An antibody Fv against bacterial ribosomal protein uL23

The starting design was an antibody Fv modelled against uL23, a protein of the large subunit of the bacterial ribosome. Nothing here was measured: the structures were predicted, and every outcome was inferred from them.

Target sequence: MKDPRQVLRTLLISEKSLASRAKNNDYVFEVDRNANKIDIKNAIEKLYNVKVEKVMTMNNPGKQRRMGRYRPGYTPEWKKAIVKLAKDQKIQEFENL

Starting design: VH: QVQLQQSGAELARPGASVKLSCKASGYTFTSYAMSWVKQRTGQGLEWIGENIIRTDNIYHNEKFRGKATLTADKSSSTAYVQLSSLTSEDSAVYFCARVASMGRADYWGQGTLVTVSA VL: DVLMTQTPLSLPVSLGDQASISCRSSQSLRKIVGHILLEWYLQKPGQSPKLLIYKASNRESGVPDRFSGSGSGTDFTLKISRVEAEDLGVYYCFQVMHLPNTFGGGTKLEIK

The predicted pose of the binder on its target:
Amino acid sequence: MKDPRQVLRTLLISEKSLASRAKNNDYVFEVDRNANKIDIKNAIEKLYNVKVEKVMTMNNPGKQRRMGRYRPGYTPEWKKAIVKLAKDQKIQEFENL
Amino acid sequence: QVQLQQSGAELARPGASVKLSCKASGYTFTSYAMSWVKQRTGQGLEWIGENIIRTDNIYHNEKFRGKATLTADKSSSTAYVQLSSLTSEDSAVYFCARVASMGRADYWGQGTLVTVSA
Amino acid sequence: DVLMTQTPLSLPVSLGDQASISCRSSQSLRKIVGHILLEWYLQKPGQSPKLLIYKASNRESGVPDRFSGSGSGTDFTLKISRVEAEDLGVYYCFQVMHLPNTFGGGTKLEIK
């Protein structure tokens, strides 16, 4: 079992993610790119003592960034997870964001 | 008034097994994890593992894999650690601790002394 | 395993002194969802450990404000601004970032 504390990176907050949280009771994270849905479910359940209903993941490619006239660099690819909690459960730490 | 009431002291022979209990009250048992910590006399603290009560997932310190088995009974709000194949190295006080989100052990039991003597 | 090294091992003080206890991890304790998972506990003689600081710098409810935690990366510090008799005992840092979770070796705060 992958170490749950090595799975989660950051909570992603945007107008879109906050609207989705209110509508669908889901939370959006950046996660370790080698984590699978089971790893992510276990990590959320361990760290926040909640029950996860569903996990969806997507791989986001790195972004090409401009460096003036020089060769462009790339940001690393990363994995996004959308985590829906069981009904009537919330991650209280995030409800004031 | 959160309380973790641990079972009484144990005196055991080498090779035996003992099962220690930690009865929780004053909170919703499934909303927190339960960790176990070992302390040998005059020595520091050692993390044994953690039971995620809501999901029954167990996270072990590999040093204690096979030595310590963590279980829980949700209907009685009681967590357990079973220590097997006891040796003198297992003589210690064993604490349970309630774990809030992100690893915060906010309430501790009083500890259970285990003495293993030939 | 992440080794947590505390210094000093013993810290003799007079009441009213400032005390400073250091904890160094063998690996960086990176932020997880904005938090550094480093904790401080006090164990008084014959008692269970008591949580003082979590997330490196947050005081647990009921802990006097003379206790403060700081640090990042590999270096962490617990400070006590004015030591009182009730503060005597053994202090442990504890990392909950990496499995297995590991305690420091302890720092005994005692009267000089």

Numbering runs sequentially along each chain. Binder residues are marked HC (heavy chain) or LC (light chain), and unmarked numbered residues belong to the target.

The heavy chain sat over the helix carrying Glu45 to Tyr48 and the loop beyond it. In CDR-H2, HC Glu50 formed a salt bridge with Lys46, HC Ile52 and HC Tyr59 lay against the same lysine, and HC Arg54 hydrogen-bonded to the Asn49 backbone. CDR-H3 met Leu47, Tyr48 and Glu93. The light chain covered the target's N-terminal stretch, with CDR-L3 hydrogen-bonding to Asp3, Arg5 and Gln6, and CDR-L1 resting on Arg5, Leu8 and nearby Phe94. This design was the first baseline. Each mutant was built on, and compared with, the baseline, meaning the best design up to that point.

1. The first mutant had asparagine in place of HC Tyr32, tyrosine in place of HC Ala33 and aspartate in place of HC Ser101. The first two original residues only grazed Asn49, while the serine lay against Tyr48 and hydrogen-bonded to Glu93. The mutant ranked far lower and could not be placed reliably on the target. Repulsion between the aspartate and Glu93 was a plausible cause, although the three effects could not be separated.

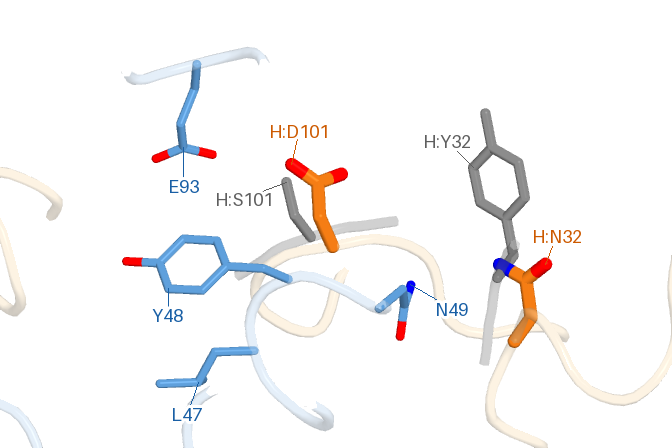
Aspartate in place of HC Ser101 and asparagine in place of HC Tyr32, with old side chains gray, new ones orange, and target Tyr48, Asn49 and Glu93 blue. These views use one predicted model apiece and draw its polar contacts as dashes; the text goes by what most predictions agree on, which may be fewer bonds.

2. The light chain received serine in place of LC Leu37, glutamine in place of LC Met97 and tryptophan in place of LC Leu99. LC Leu37 had rested on Arg5, and the backbones of the other two had bonded to Gln6 and Asp3, respectively. This combination ranked much lower, with no dependable pose. Serine may have left Arg5 less covered, or the bulky indole may have displaced the CDR-L3 backbone.

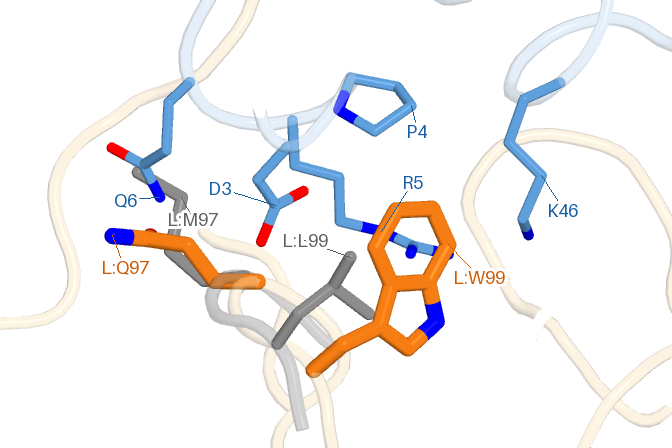
Tryptophan in place of LC Leu99 and glutamine in place of LC Met97, with target Asp3, Arg5 and Gln6.

3. Glycine in place of HC Asn57 was combined with valine in place of HC Ala100 and asparagine in place of LC Leu99. HC Asn57 had brushed Met1 and Asn42, the alanine had brushed Asn49, and the leucine had met Asp3 through packing and a backbone hydrogen bond. The result ranked lower, and its position on the target was uncertain. The old contacts did not single out a cause.

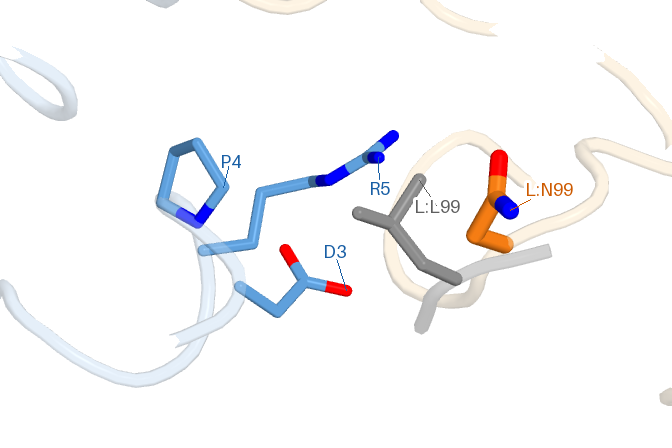
Asparagine in place of LC Leu99, with target Asp3, Pro4 and Arg5.

4. Valine in place of HC Ala100 recurred, now with methionine in place of LC Ile32 and tyrosine in place of LC Val96. The alanine had scarcely reached Asn49, the isoleucine had covered Arg5 and Leu8, and the LC Val96 backbone had bonded to Arg5. A far lower rank followed, without a trustworthy complex. Crowding around Arg5 was one possibility, and altered CDR-H3 packing another.

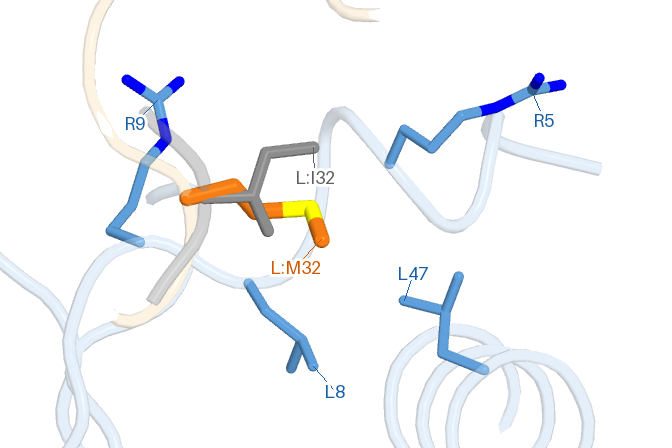
Methionine in place of LC Ile32, with target Arg5, Leu8 and Arg9.

5. This mutant carried phenylalanine in place of HC Tyr59, valine in place of HC Ser101 and serine in place of LC Leu99. The tyrosine had touched Met1, Pro4 and Lys46, the old serine Tyr48 and Glu93, and the leucine Asp3. It ranked far below the baseline and gave no clear pose. Valine could not reproduce the serine hydroxyl's bond to Glu93, which may have contributed.

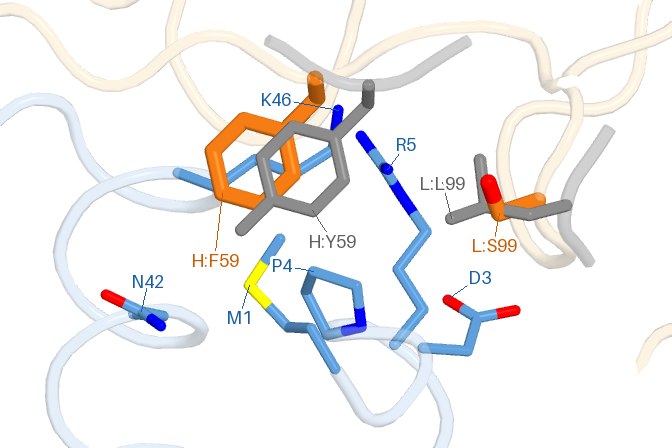
Phenylalanine in place of HC Tyr59 and serine in place of LC Leu99, with target Asp3, Pro4 and Lys46.

6. The heavy chain received isoleucine in place of HC Thr30 and tyrosine in place of both HC Ile52 and HC Met102. The threonine had made no consistent contact, HC Ile52 had leaned on Lys46, and the methionine had lain against Leu47 and Tyr48, its backbone bonded to that of Leu47. The mutant ranked higher and became the baseline. HC Tyr52 kept its packing and added hydrogen bonds to Arg5 and Lys46, including the lysine's backbone. HC Tyr102 preserved the methionine's contacts and added a hydrogen bond to Tyr48, while HC Ile30 merely grazed Asn49. Both tyrosines appeared to suit sites with polar partners beside nonpolar surface, although no single mutation could be credited.

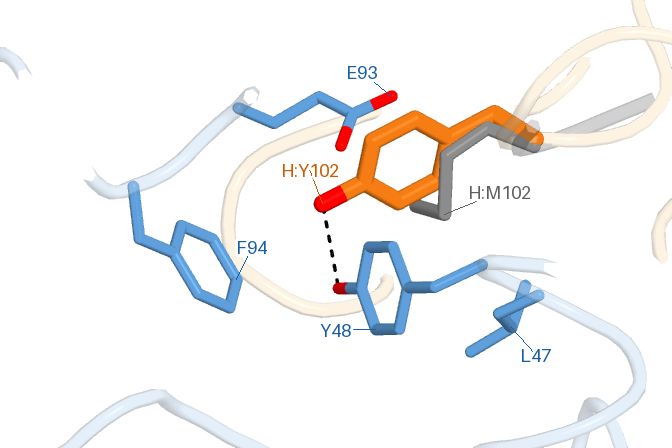
Tyrosine in place of HC Met102, with target Leu47, Tyr48 and Glu93.

7. Lysine in place of HC Tyr102 was paired with histidine in place of LC Leu37. The tyrosine had packed and hydrogen-bonded with Leu47 and Tyr48, whereas the leucine now only skimmed Arg5 and Leu47. The pair ranked far lower, leaving the pose unresolved. Exchanging a ring for a flexible, charged chain probably suited the largely nonpolar patch poorly, though the histidine may also have mattered.

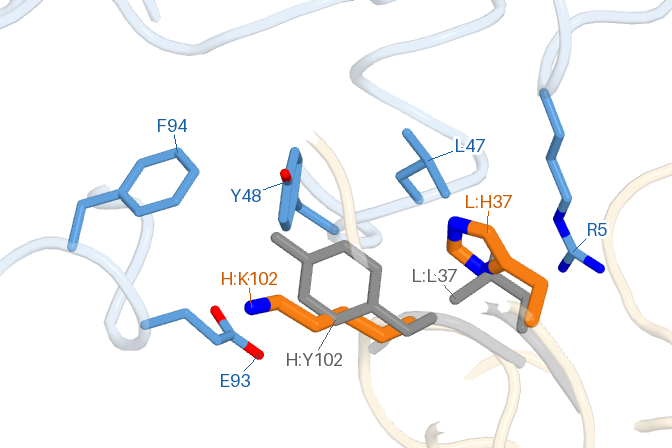
Lysine in place of HC Tyr102 and histidine in place of LC Leu37, overlaid on the baseline pose with target Arg5, Leu47 and Tyr48.

8. A single mutation put valine in place of HC Thr55, which had rested against Glu45 and Lys51. It ranked higher and was carried forward. Valine touched the same residues, while LC Met97 lost its packing against Gln6. With a methyl where threonine had a hydroxyl, valine presumably better matched the aliphatic stems of the two charged side chains.

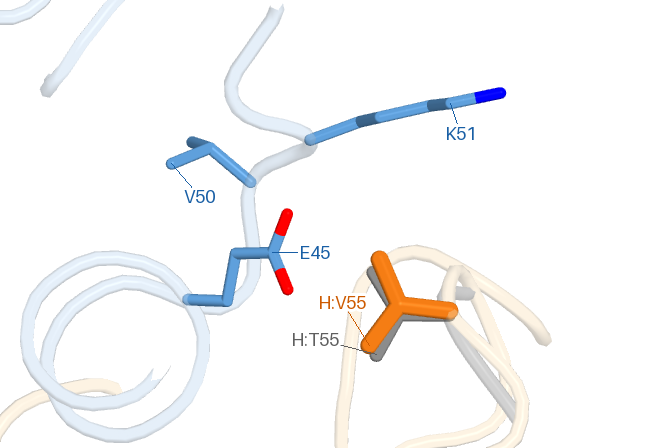
Valine in place of HC Thr55, with target Glu45, Val50 and Lys51.

9. Next came glutamate in place of HC Ile30, which had grazed Asn49, and tryptophan in place of LC Ile32, which had lain against Arg5. The mutant ranked much lower, and no reliable complex emerged. The indole may have been too large for the space beside Arg5, but an effect of the new charge could not be excluded.

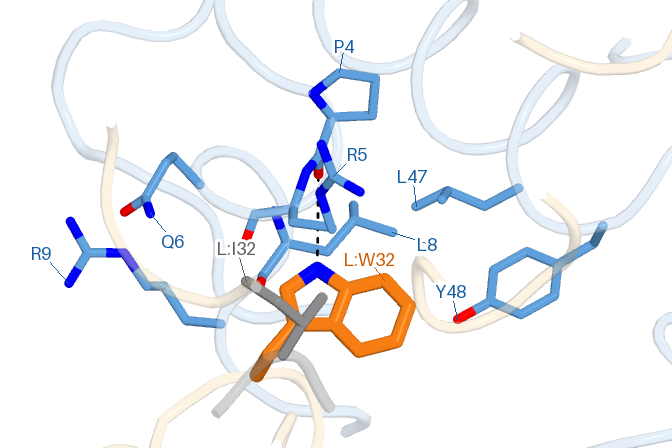
Tryptophan in place of LC Ile32, with target Arg5, Leu8 and Arg9.

10. Methionine in place of HC Ser31 accompanied asparagine in place of LC Leu99. The serine's backbone had bonded to Asn49, and the leucine's to Asp3, against which it also packed. Ranking higher, this mutant became the baseline. Both new residues kept those contacts. Elsewhere, Gln6 gained a hydrogen bond with the LC Met97 backbone and packing from LC His98, while HC Glu50 lost salt bridges to Arg5 and Lys46, and HC Tyr52 lost its bond to the Lys46 backbone. This trade did not clearly explain the gain, but the result showed that the asparagine, also present in mutant 3, could be accommodated.

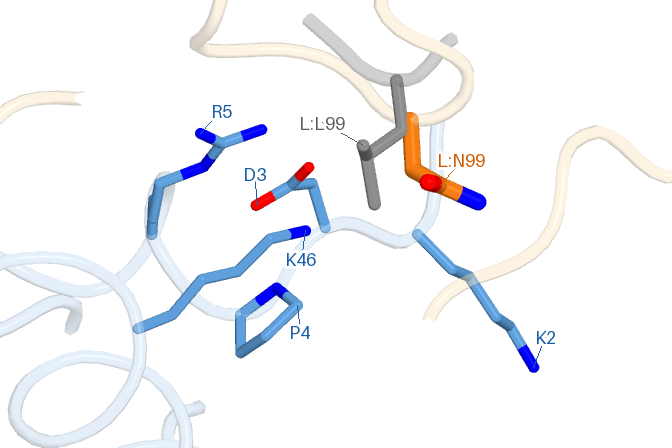
Asparagine in place of LC Leu99, with target Lys2, Asp3 and Pro4.

11. Valine in place of HC Tyr102 was tested alone. The tyrosine had lain across Leu47, Tyr48 and Glu93, with hydrogen bonds to Tyr48 and the Leu47 backbone. The mutant ranked far lower and had no well-defined pose. A short, branched side chain probably could not span the patch, and it offered no hydroxyl to Tyr48.

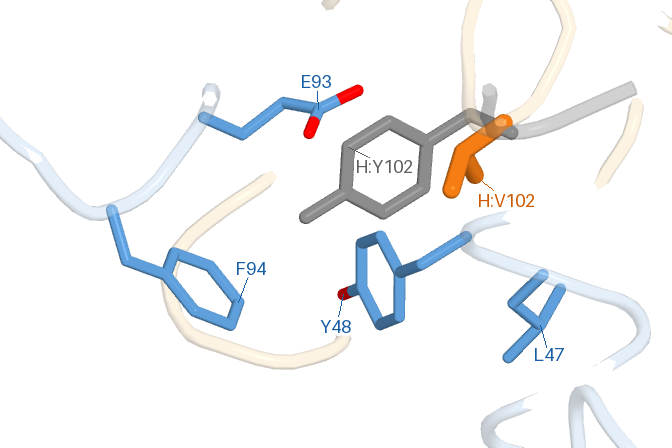
Valine in place of HC Tyr102, with target Leu47, Tyr48 and Glu93.

12. This mutant had lysine in place of HC Ser101, glutamine in place of LC Arg30 and tryptophan in place of LC His98. The serine had touched Tyr48 and bonded to Glu93, the arginine had lain against like-charged Arg9, and the histidine had covered Gln6. Its rank was far lower and its placement uncertain. Both charge changes looked favorable on paper, so poor steric fit or lost packing may have outweighed them.

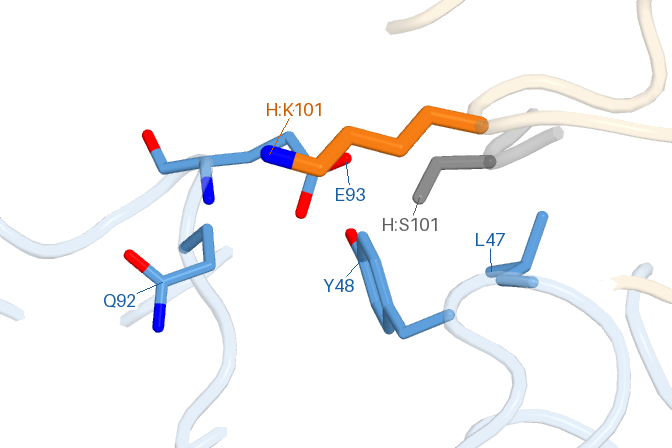
Lysine in place of HC Ser101, overlaid on the baseline pose with target Tyr48, Gln92 and Glu93.

13. Asparagine in place of HC Tyr32, a residue in marginal contact with Asn49, was tried by itself. The mutant ranked lower. Asparagine brushed Asn49 just as lightly, but HC Ser101 lost packing against Glu93 and LC Val33 against Phe94. LC His98 traded packing for a hydrogen bond to Gln6, and LC Asn99 reached Met1. The ring may have helped position neighboring loops despite scarcely touching the target.

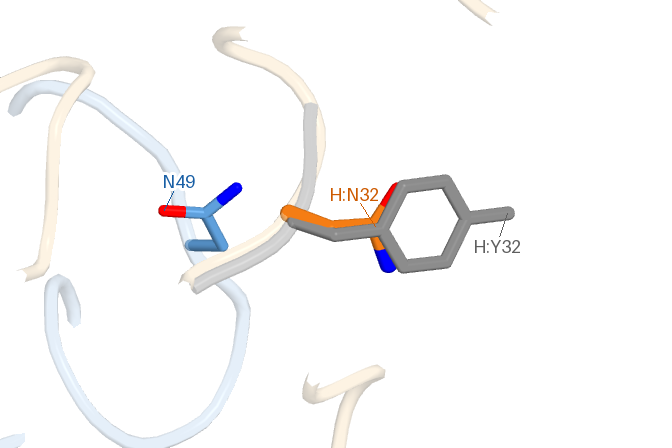
Asparagine in place of HC Tyr32, with target Asn49.

14. Phenylalanine in place of HC Tyr102 removed only the hydroxyl from a residue that had touched Leu47, Tyr48 and Glu93 and hydrogen-bonded to Tyr48. This mutant ranked far below the baseline. The ring kept its packing and the backbone still bonded to Leu47, but the bond to Tyr48 was gone. CDR-L3 contacts with Gln6 and the packing of HC Ser101 against Glu93 also disappeared. The comparison isolated the hydroxyl, whose hydrogen bond probably helped hold the wider interface in register.

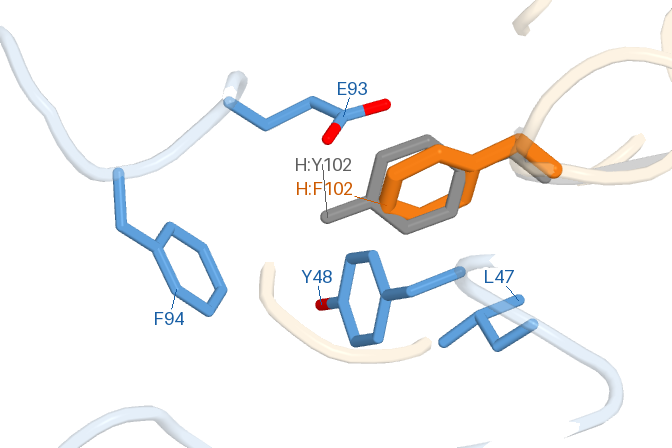
Phenylalanine in place of HC Tyr102, with target Leu47, Tyr48 and Glu93.

15. The light chain took methionine in place of LC Val33, threonine in place of LC Val96 and serine in place of LC Asn101. LC Val33 had rested on Leu8 and Phe94 and paired its backbone with that of Arg9, while the other two had hydrogen-bonded to Arg5. Together the mutations ranked far lower. Methionine additionally reached Thr10, Leu11 and Phe29 but lost the bond to Arg9. Threonine retained the backbone bond to Arg5, which serine hardly reached. Broader packing apparently failed to repay the lost hydrogen bonds, though the individual costs were unknown.

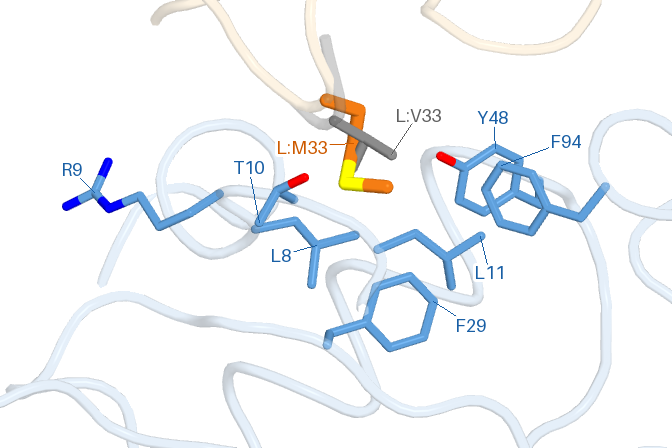
Methionine in place of LC Val33, with target Leu8, Arg9, Leu11, Phe29 and Phe94.

16. Threonine in place of HC Val55 was joined by aspartate in place of LC Arg30 and phenylalanine in place of LC His98. The valine had contacted Glu45 and Lys51, the arginine Arg9, and the histidine Gln6. The combination ranked much lower and could not be positioned with confidence. Reversing the mutation of mutant 8 probably cost something, and any attraction between aspartate and Arg9 was evidently too little to compensate for the combined changes.

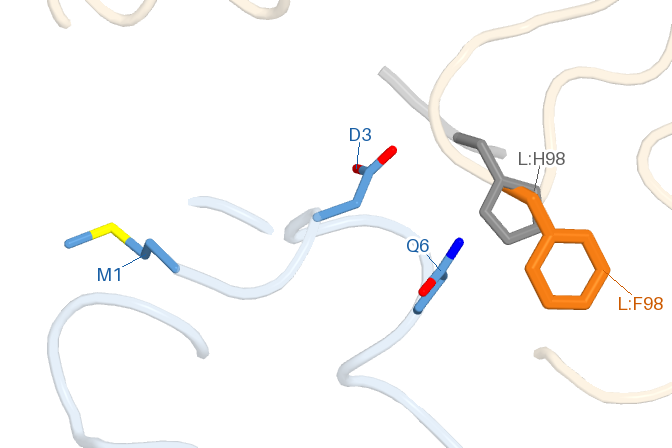
Phenylalanine in place of LC His98, with target Met1, Asp3 and Gln6.

The best design was mutant 10, which ranked far higher than the start and had a predicted interface of moderate confidence. It carried HC Ile30, HC Met31, HC Tyr52, HC Val55, HC Tyr102 and LC Asn99.

Final design: VH: QVQLQQSGAELARPGASVKLSCKASGYTFIMYAMSWVKQRTGQGLEWIGENYIRVDNIYHNEKFRGKATLTADKSSSTAYVQLSSLTSEDSAVYFCARVASYGRADYWGQGTLVTVSA VL: DVLMTQTPLSLPVSLGDQASISCRSSQSLRKIVGHILLEWYLQKPGQSPKLLIYKASNRESGVPDRFSGSGSGTDFTLKISRVEAEDLGVYYCFQVMHNPNTFGGGTKLEIK

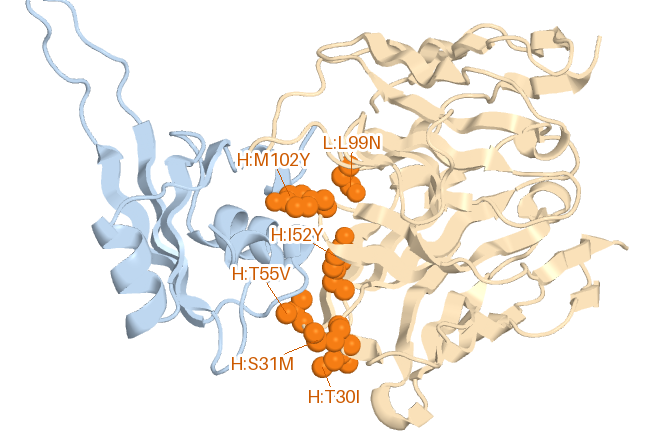
The whole final complex, with the target pale blue, the binder pale orange and side chains that differ from the start as orange spheres.

The predictions favored a binder that combined close packing with well-placed hydrogen bonds. The clearest preference was for tyrosine at HC 102, with its ring across Leu47, Tyr48 and Glu93 and its hydroxyl bonded to Tyr48. Valine was preferred to threonine at HC 55, against Glu45 and Lys51. Evidence from combined mutations was weaker, but pointed to tyrosines at HC 52 and HC 59 against Lys46 and a small hydrogen-bond donor at HC 101 beside Glu93. HC Arg54, never varied, and the HC 31 backbone engaged Asn49.

On the light chain, the favored design kept compact aliphatic residues at LC 32 and LC 33 over Arg5, Leu8 and Phe94, along with the backbone pairing to Arg9. CDR-L3 met Asp3, Arg5 and Gln6 largely through its backbone, assisted by LC His98 and LC Asn101.

The predictions disfavored phenylalanine or valine at HC 102 and asparagine at HC 32. They also went against every combination that enlarged LC 32 or LC 33, or that replaced HC Ser101, LC Leu37 or the pair LC Arg30 and LC His98. Neither wider contact nor better-matched charges ensured stronger predicted binding when existing hydrogen bonds and packing were put at risk.